# Nanobody mutations against the UPF0102 protein NOR51B_33

The site on NOR51B_33, a UPF0102 protein from Cellvibrionales, posed a mixed chemical problem. A binder had to cover nonpolar side chains on helices and a strand while satisfying nearby charges and exposed backbone groups, which are costly to bury without hydrogen-bond partners.

Target sequence: MRSEGNQWEIKAASFLRGHGLTIIVQNFTCPFGEIDLIGDDQGVIVFVEVRKRKRSRFGNAASSVGRAKQKKIIRSAAFYLQQHGAMADTHCRFDVIAYDVGADDPDTPKWLRSAFSANAMAHGYQTQ

Starting nanobody (VHH): EVQLVESGGGLVQAGGSLRLSCVASGINEGLLLLAWYRQPPGNERDWVATIFSKNAFYADSVKGRFTVSRDNAKNTLYLQMNSLEPEDTATYYCWDILDEIWGQGTLVTVSS

Co-folded model of the target and the binder:
Amino acid sequence: MRSEGNQWEIKAASFLRGHGLTIIVQNFTCPFGEIDLIGDDQGVIVFVEVRKRKRSRFGNAASSVGRAKQKKIIRSAAFYLQQHGAMADTHCRFDVIAYDVGADDPDTPKWLRSAFSANAMAHGYQTQ
Amino acid sequence: EVQLVESGGGLVQAGGSLRLSCVASGINEGLLLLAWYRQPPGNERDWVATIFSKNAFYADSVKGRFTVSRDNAKNTLYLQMNSLEPEDTATYYCWDILDEIWGQGTLVTVSS
């Protein structure tokens, strides 16, 4: 069933293709979560989170992905890579495509390349 | 349930090399965000290295001397330690970041 969120993912896929990415999978689902888009940037696997926000009186669209969501995306990415036999042989990154539906040009997103990394999860732990 | 067992620690002279292993069992599918930490005697645990897929990350103090790698067929994480210094003396731990599981540690002693 197509949802309103799915049309923003379709827009993001078209945007990324126009910038040279090959889109491998749209709307990847696994037991640990979902990944909106998976692409290939000249041998680097790119896991993409698509976000949309309406402007509000309390703030603007947030482009950052919270740690709980990052953990789900990273776990789902690991599942994808292992399922495709690529876990030891593939460089990867995590990007965000952010739309602000209240902006003057709501169809032009912000593209945050390497918006977060799996290593950030390690640095969040401190041995006390 | 995930279990991590480190091995390969021992006594080595300064300038020497050692390879540590961390064998993981009970890992969920798609899980392999692993890290090495170390705890010098009388000190807190310090991050050493992280691996995710082919992406490897290192603490500044070990960059260029240590190499982390993974063998997915054996569910094993390795730490190759070269040009060892007495300051590298510590108990080395493997950490499963996503499941928050520590191994029991392996002791490395670097003599001058």

All structures and outcomes here were computed, and none was measured. Residues are numbered sequentially along each chain, without an antibody scheme. Each trial was made on the current lead, initially the starting nanobody, and compared with it.

## 1. F52L + S53G

F52L + S53G was predicted to impair binding severely. In the starting CDR2, F52 lay in a nonpolar pocket that included target A78, L81, C92, F94 and A118, while S53 hydrogen-bonded to the backbone of target M87 and T90. The variant could not be placed reliably, so neither mutation could be singled out.

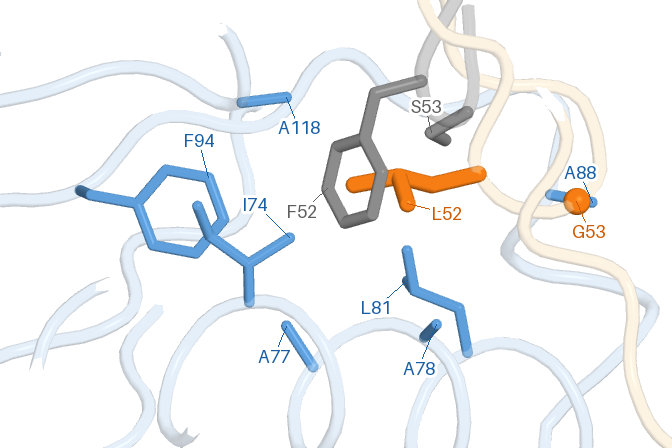
F52L + S53G near target A78, L81 and F94, with old side chains gray, new ones orange and target residues blue. Each close-up shows one of several predicted models, with close polar atoms joined by dashes; a bond that most other predictions lack is treated as absent in the text.

## 2. F52I + L98Y

A large loss of binding was predicted for F52I + L98Y. Binder L98, in CDR3, had rested against target K71 and R75. A β-branched residue in the pocket or a bulky ring at 98 may have fitted poorly, but no dependable pose emerged to show this.

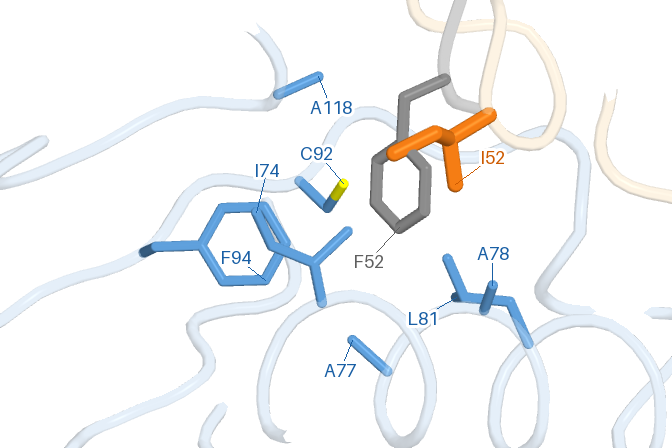
F52I among target I74, A78, L81, F94 and A118.

## 3. K54A + A56T + F57E

K54A + A56T + F57E was predicted to improve binding and became the current lead. Within CDR2, A54 kept lysine's contacts, including a backbone hydrogen bond with target T90, and position 56 still made no lasting contact. Binder E57 stayed against target N119 and added a hydrogen bond to it, a plausible but unisolated source of the gain.

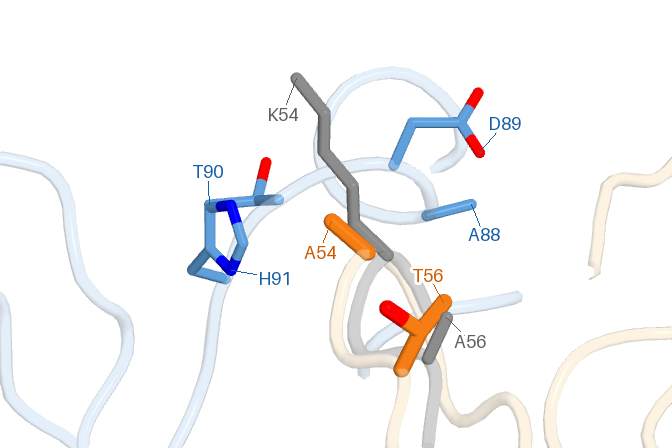
K54A + A56T with target D89, T90 and H91.

## 4. E57R + I97L

E57R + I97L impaired predicted binding. Binder R57 touched target N119 without glutamate's hydrogen bond, and in CDR3, L97 kept contact with target A122 but lost M121. Either loss could have contributed.

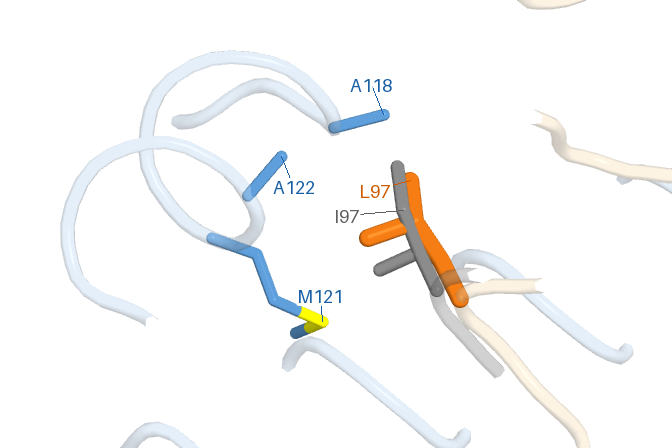
I97L near target A118, M121 and A122.

## 5. L33S + L98F + E100R

Binding was predicted to suffer greatly with L33S + L98F + E100R. In the current lead, L33 of CDR1 touched target A118, L98 lay against target R75, and E100 formed a salt bridge with target K71. Reversing the charge beside that lysine may have caused repulsion, although the variant's placement was too uncertain to tell.

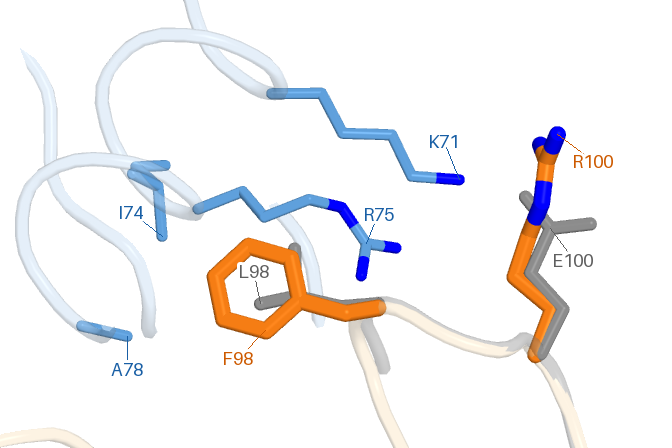
L98F + E100R near target K71 and R75, with the variant laid onto the earlier design's pose.

## 6. L32N + N55F

L32N + N55F was predicted to impair binding sharply. Polar N32 in CDR1 gave up leucine's packing against target A78, L81, Q82 and A88. Binder F55 touched target H91 but could not replace asparagine's hydrogen bonds to H91 and the C92 backbone. The neighbouring bonds to target T90 also disappeared.

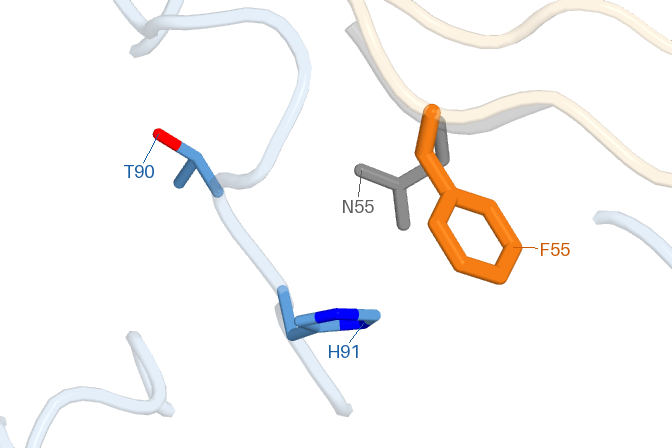
N55F beside target T90 and H91, with the old binder laid onto the new pose.

## 7. G30N + D99R

G30N + D99R improved predicted binding and was carried forward. Where glycine had only grazed target Q82, binder N30 made a backbone hydrogen bond to it and packed against target A88. Binder R99 gave up aspartate's salt bridge with target R75, while E57 gained a hydrogen bond to target S117. The new contacts may have outweighed the lost ones.

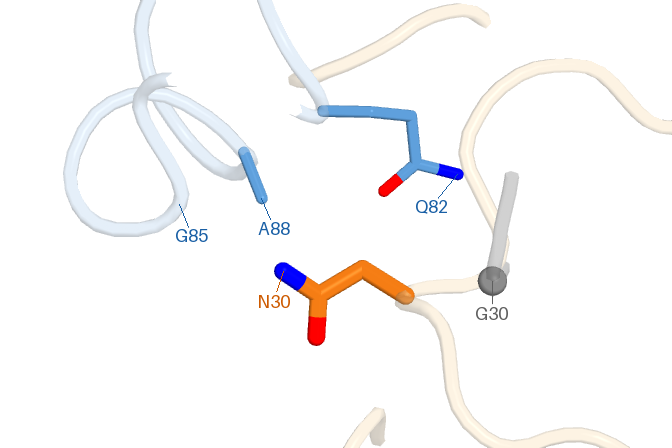
G30N near target Q82, G85 and A88, with the old binder laid onto the new pose.

## 8. L33E + F52L

For L33E + F52L, the prediction was heavily impaired binding. Binder L33 had lightly brushed target I74, A118 and M121, beside the pocket holding binder F52. A carboxylate would probably be costly in such nonpolar surroundings, but the variant gave no trustworthy pose.

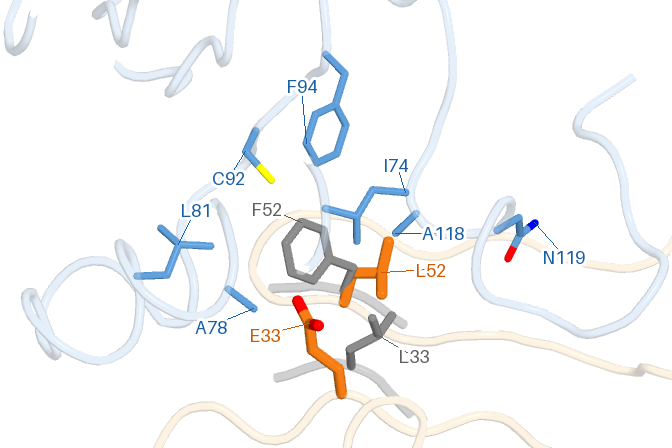
L33E + F52L near target I74, F94 and A118, with the variant laid onto the earlier design's pose.

## 9. N30S + L32A + T50Q

N30S + L32A + T50Q was predicted to impair binding greatly. Binder S30 lost the hydrogen bond to target Q82, and neither it nor A32 reached target A88. Binder Q50 bonded to the target's A118 backbone instead of N119. The shorter CDR1 side chains may have covered too little surface.

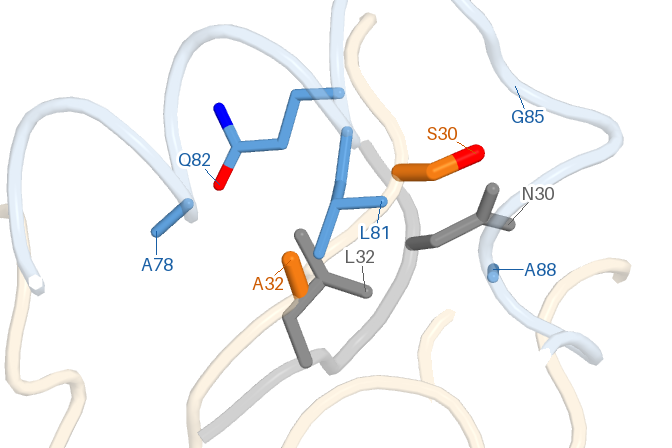
N30S + L32A near target L81, Q82 and A88.

## 10. N30R + L98F + R99S

Predicted binding weakened with N30R + L98F + R99S. Binder F98 added contact with target F32, but R30 lost asparagine's hold on target Q82 and A88, and binder S99 made no stable contact. The extra aromatic packing apparently did not compensate.

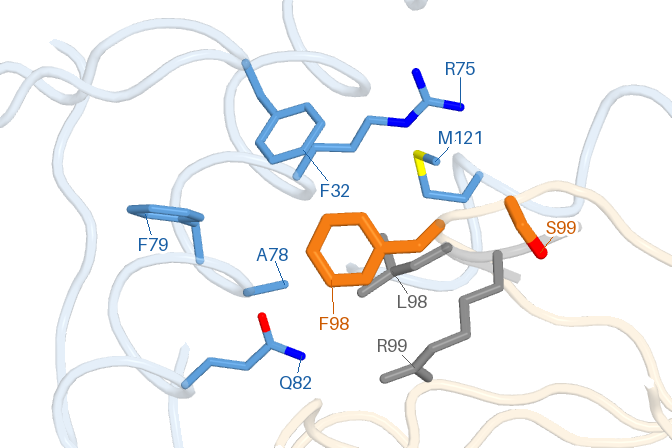
L98F + R99S near target F32, R75 and Q82.

## 11. A54N + N55L

A54N + N55L severely impaired predicted binding. The pose shifted: binder N54 took over the hydrogen bond to the target's C92 backbone but lost the backbone pairing with target T90, while binder L55 packed against target C92 and F94. Removing the polar side chain at 55 may have pulled CDR2 out of register.

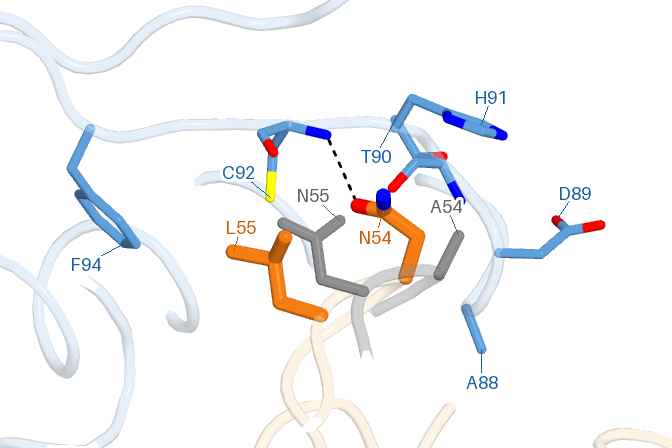
A54N + N55L along target T90, H91, C92 and F94.

## 12. A54R + N55D + L98Q

A54R + N55D + L98Q was predicted to impair binding strongly. CDR2 kept its hydrogen bonds to target T90 and C92, whereas binder Q98 lost leucine's packing against target R75 and A78. That loss, or partial burial of the charge on binder D55, may have mattered, though the contacts did not fully explain so large a drop.

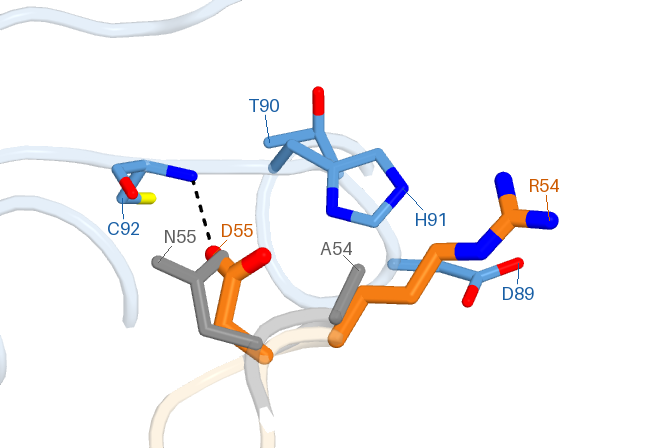
A54R + N55D along target D89, T90, H91 and C92.

## 13. L32V + F52L

L32V + F52L was predicted to improve binding and became the current lead. Binder V32 still touched target A78, L81 and Q82, and binder L52 retained target A78, C92, F94 and A118. Elsewhere, L33 reached target A78, L98 reached target F32, and R99 hydrogen-bonded to target Q82, although some other hydrogen bonds were lost.

The two smaller side chains may have let the loops settle differently. F52L had also appeared in trials 1 and 8, so its effect seemed to depend on the surrounding residues.

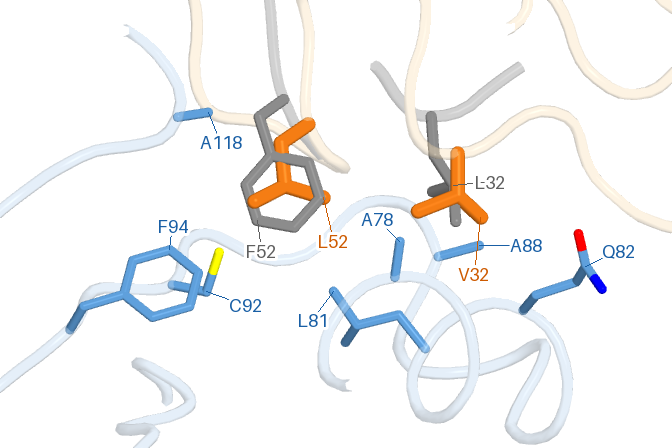
L32V + F52L among target A78, L81, Q82 and F94.

## 14. V32L + L98F + R99K

V32L + L98F + R99K brought a steep fall in predicted binding. Binder L32 lost contact with target A78, and K99 lacked arginine's hydrogen bond to target Q82. A salt bridge between framework R70 and target D89 also vanished. Binder F98 reached target F79, but again more aromatic contact did not rescue the variant.

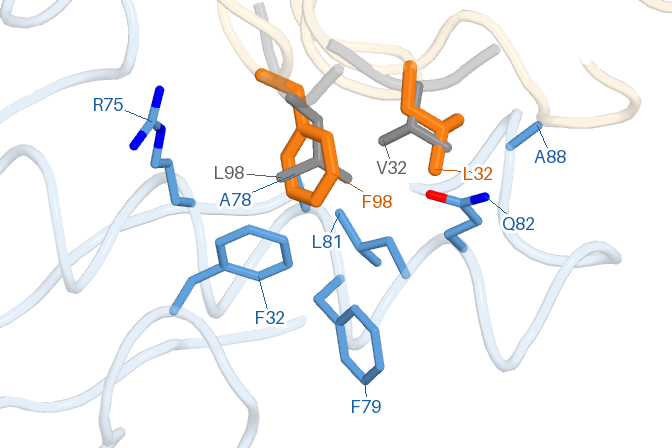
V32L + L98F near target F32, A78, F79 and Q82.

## 15. E29A + N30G + E100D

E29A + N30G + E100D left predicted binding about the same, and the current lead was kept. Binder A29 lost a hydrogen bond to target Q82, G30 lost packing against target A88, and the shorter D100 lost a salt bridge with target R75. These contacts were perhaps dispensable, or offset by new CDR2 contacts with target D89 and H91.

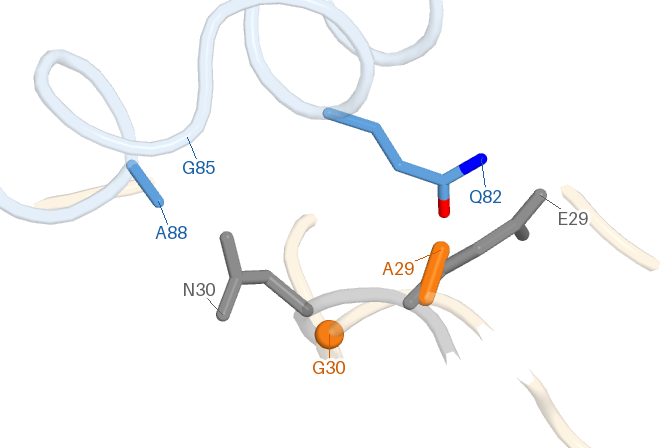
E29A + N30G near target Q82, G85 and A88.

## 16. T50M + L52V + E57P

T50M + L52V + E57P was predicted to impair binding greatly. Binder M50 gained packing against target A118, but V52 touched only that residue, probably leaving the pocket underfilled. Binder P57 lost the hydrogen bond to target S117 and most contact with N119.

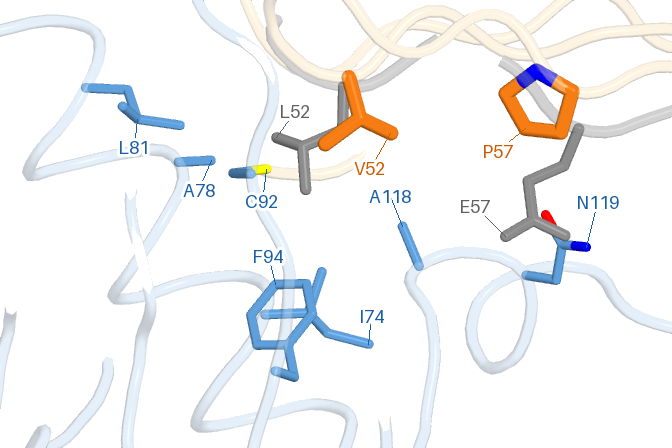
L52V + E57P near target F94, A118 and N119.

## 17. V32Y + S53F

Much weaker binding was predicted for V32Y + S53F. Binder Y32 left target A78, L81 and Q82 for A88. Binder F53 packed broadly, including against target L81 and Q82, but lost serine's hydrogen bond to the target's T90 backbone. The two rings may have competed for space.

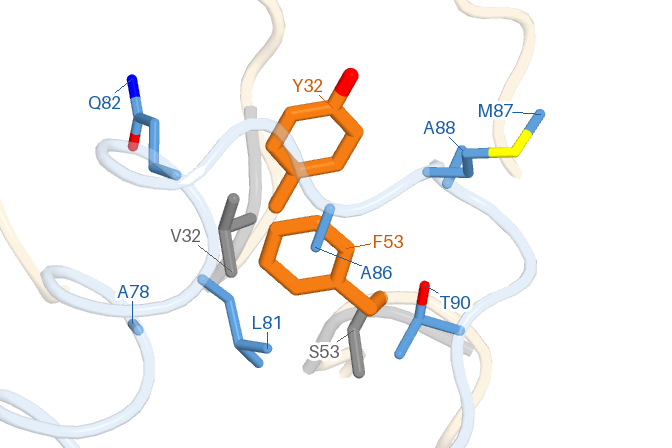
V32Y + S53F near target L81, Q82, A88 and T90.

## The final design

The best design came from trial 13 and was predicted to bind far better than the start. It carried G30N + L32V + F52L + K54A + A56T + F57E + D99R.

Final sequence: EVQLVESGGGLVQAGGSLRLSCVASGINENLVLLAWYRQPPGNERDWVATILSANTEYADSVKGRFTVSRDNAKNTLYLQMNSLEPEDTATYYCWDILREIWGQGTLVTVSS

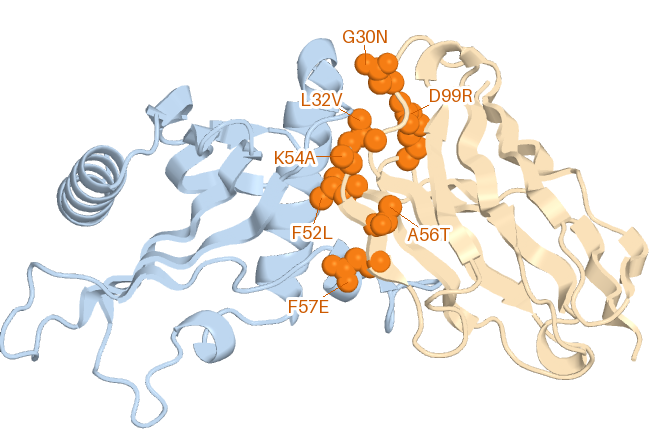
The final complex, with the target pale blue, the binder pale orange and side chains that differ from the start as orange spheres.

## What this target wanted from a binder

The predictions favored a nonpolar core of moderately sized side chains: V32 against target A78 and L81, paired with L52 in the pocket at target C92, F94 and A118, and L98 against target F32, R75 and A78. Beside it, they favored compact residues that hydrogen-bonded to exposed backbone: S53 and A54 at target T90, and neutral N55 at target C92. Polar partners suited the rim, with E57 at target S117 and N119, and R99 at target Q82. Binder positions 29, 30 and 100 tolerated a joint change to smaller residues.

Because mutations always came in groups, the warnings apply to combinations. The predictions disfavored those with β-branched residues at binder position 52, glycine or phenylalanine at 53, replacements for N55, larger residues at 50, polar residues at 32 or 33, aromatic or polar residues at 98, or a positive charge at 100. Added packing did not pay in variants that also gave up hydrogen bonds to the target's T90 backbone.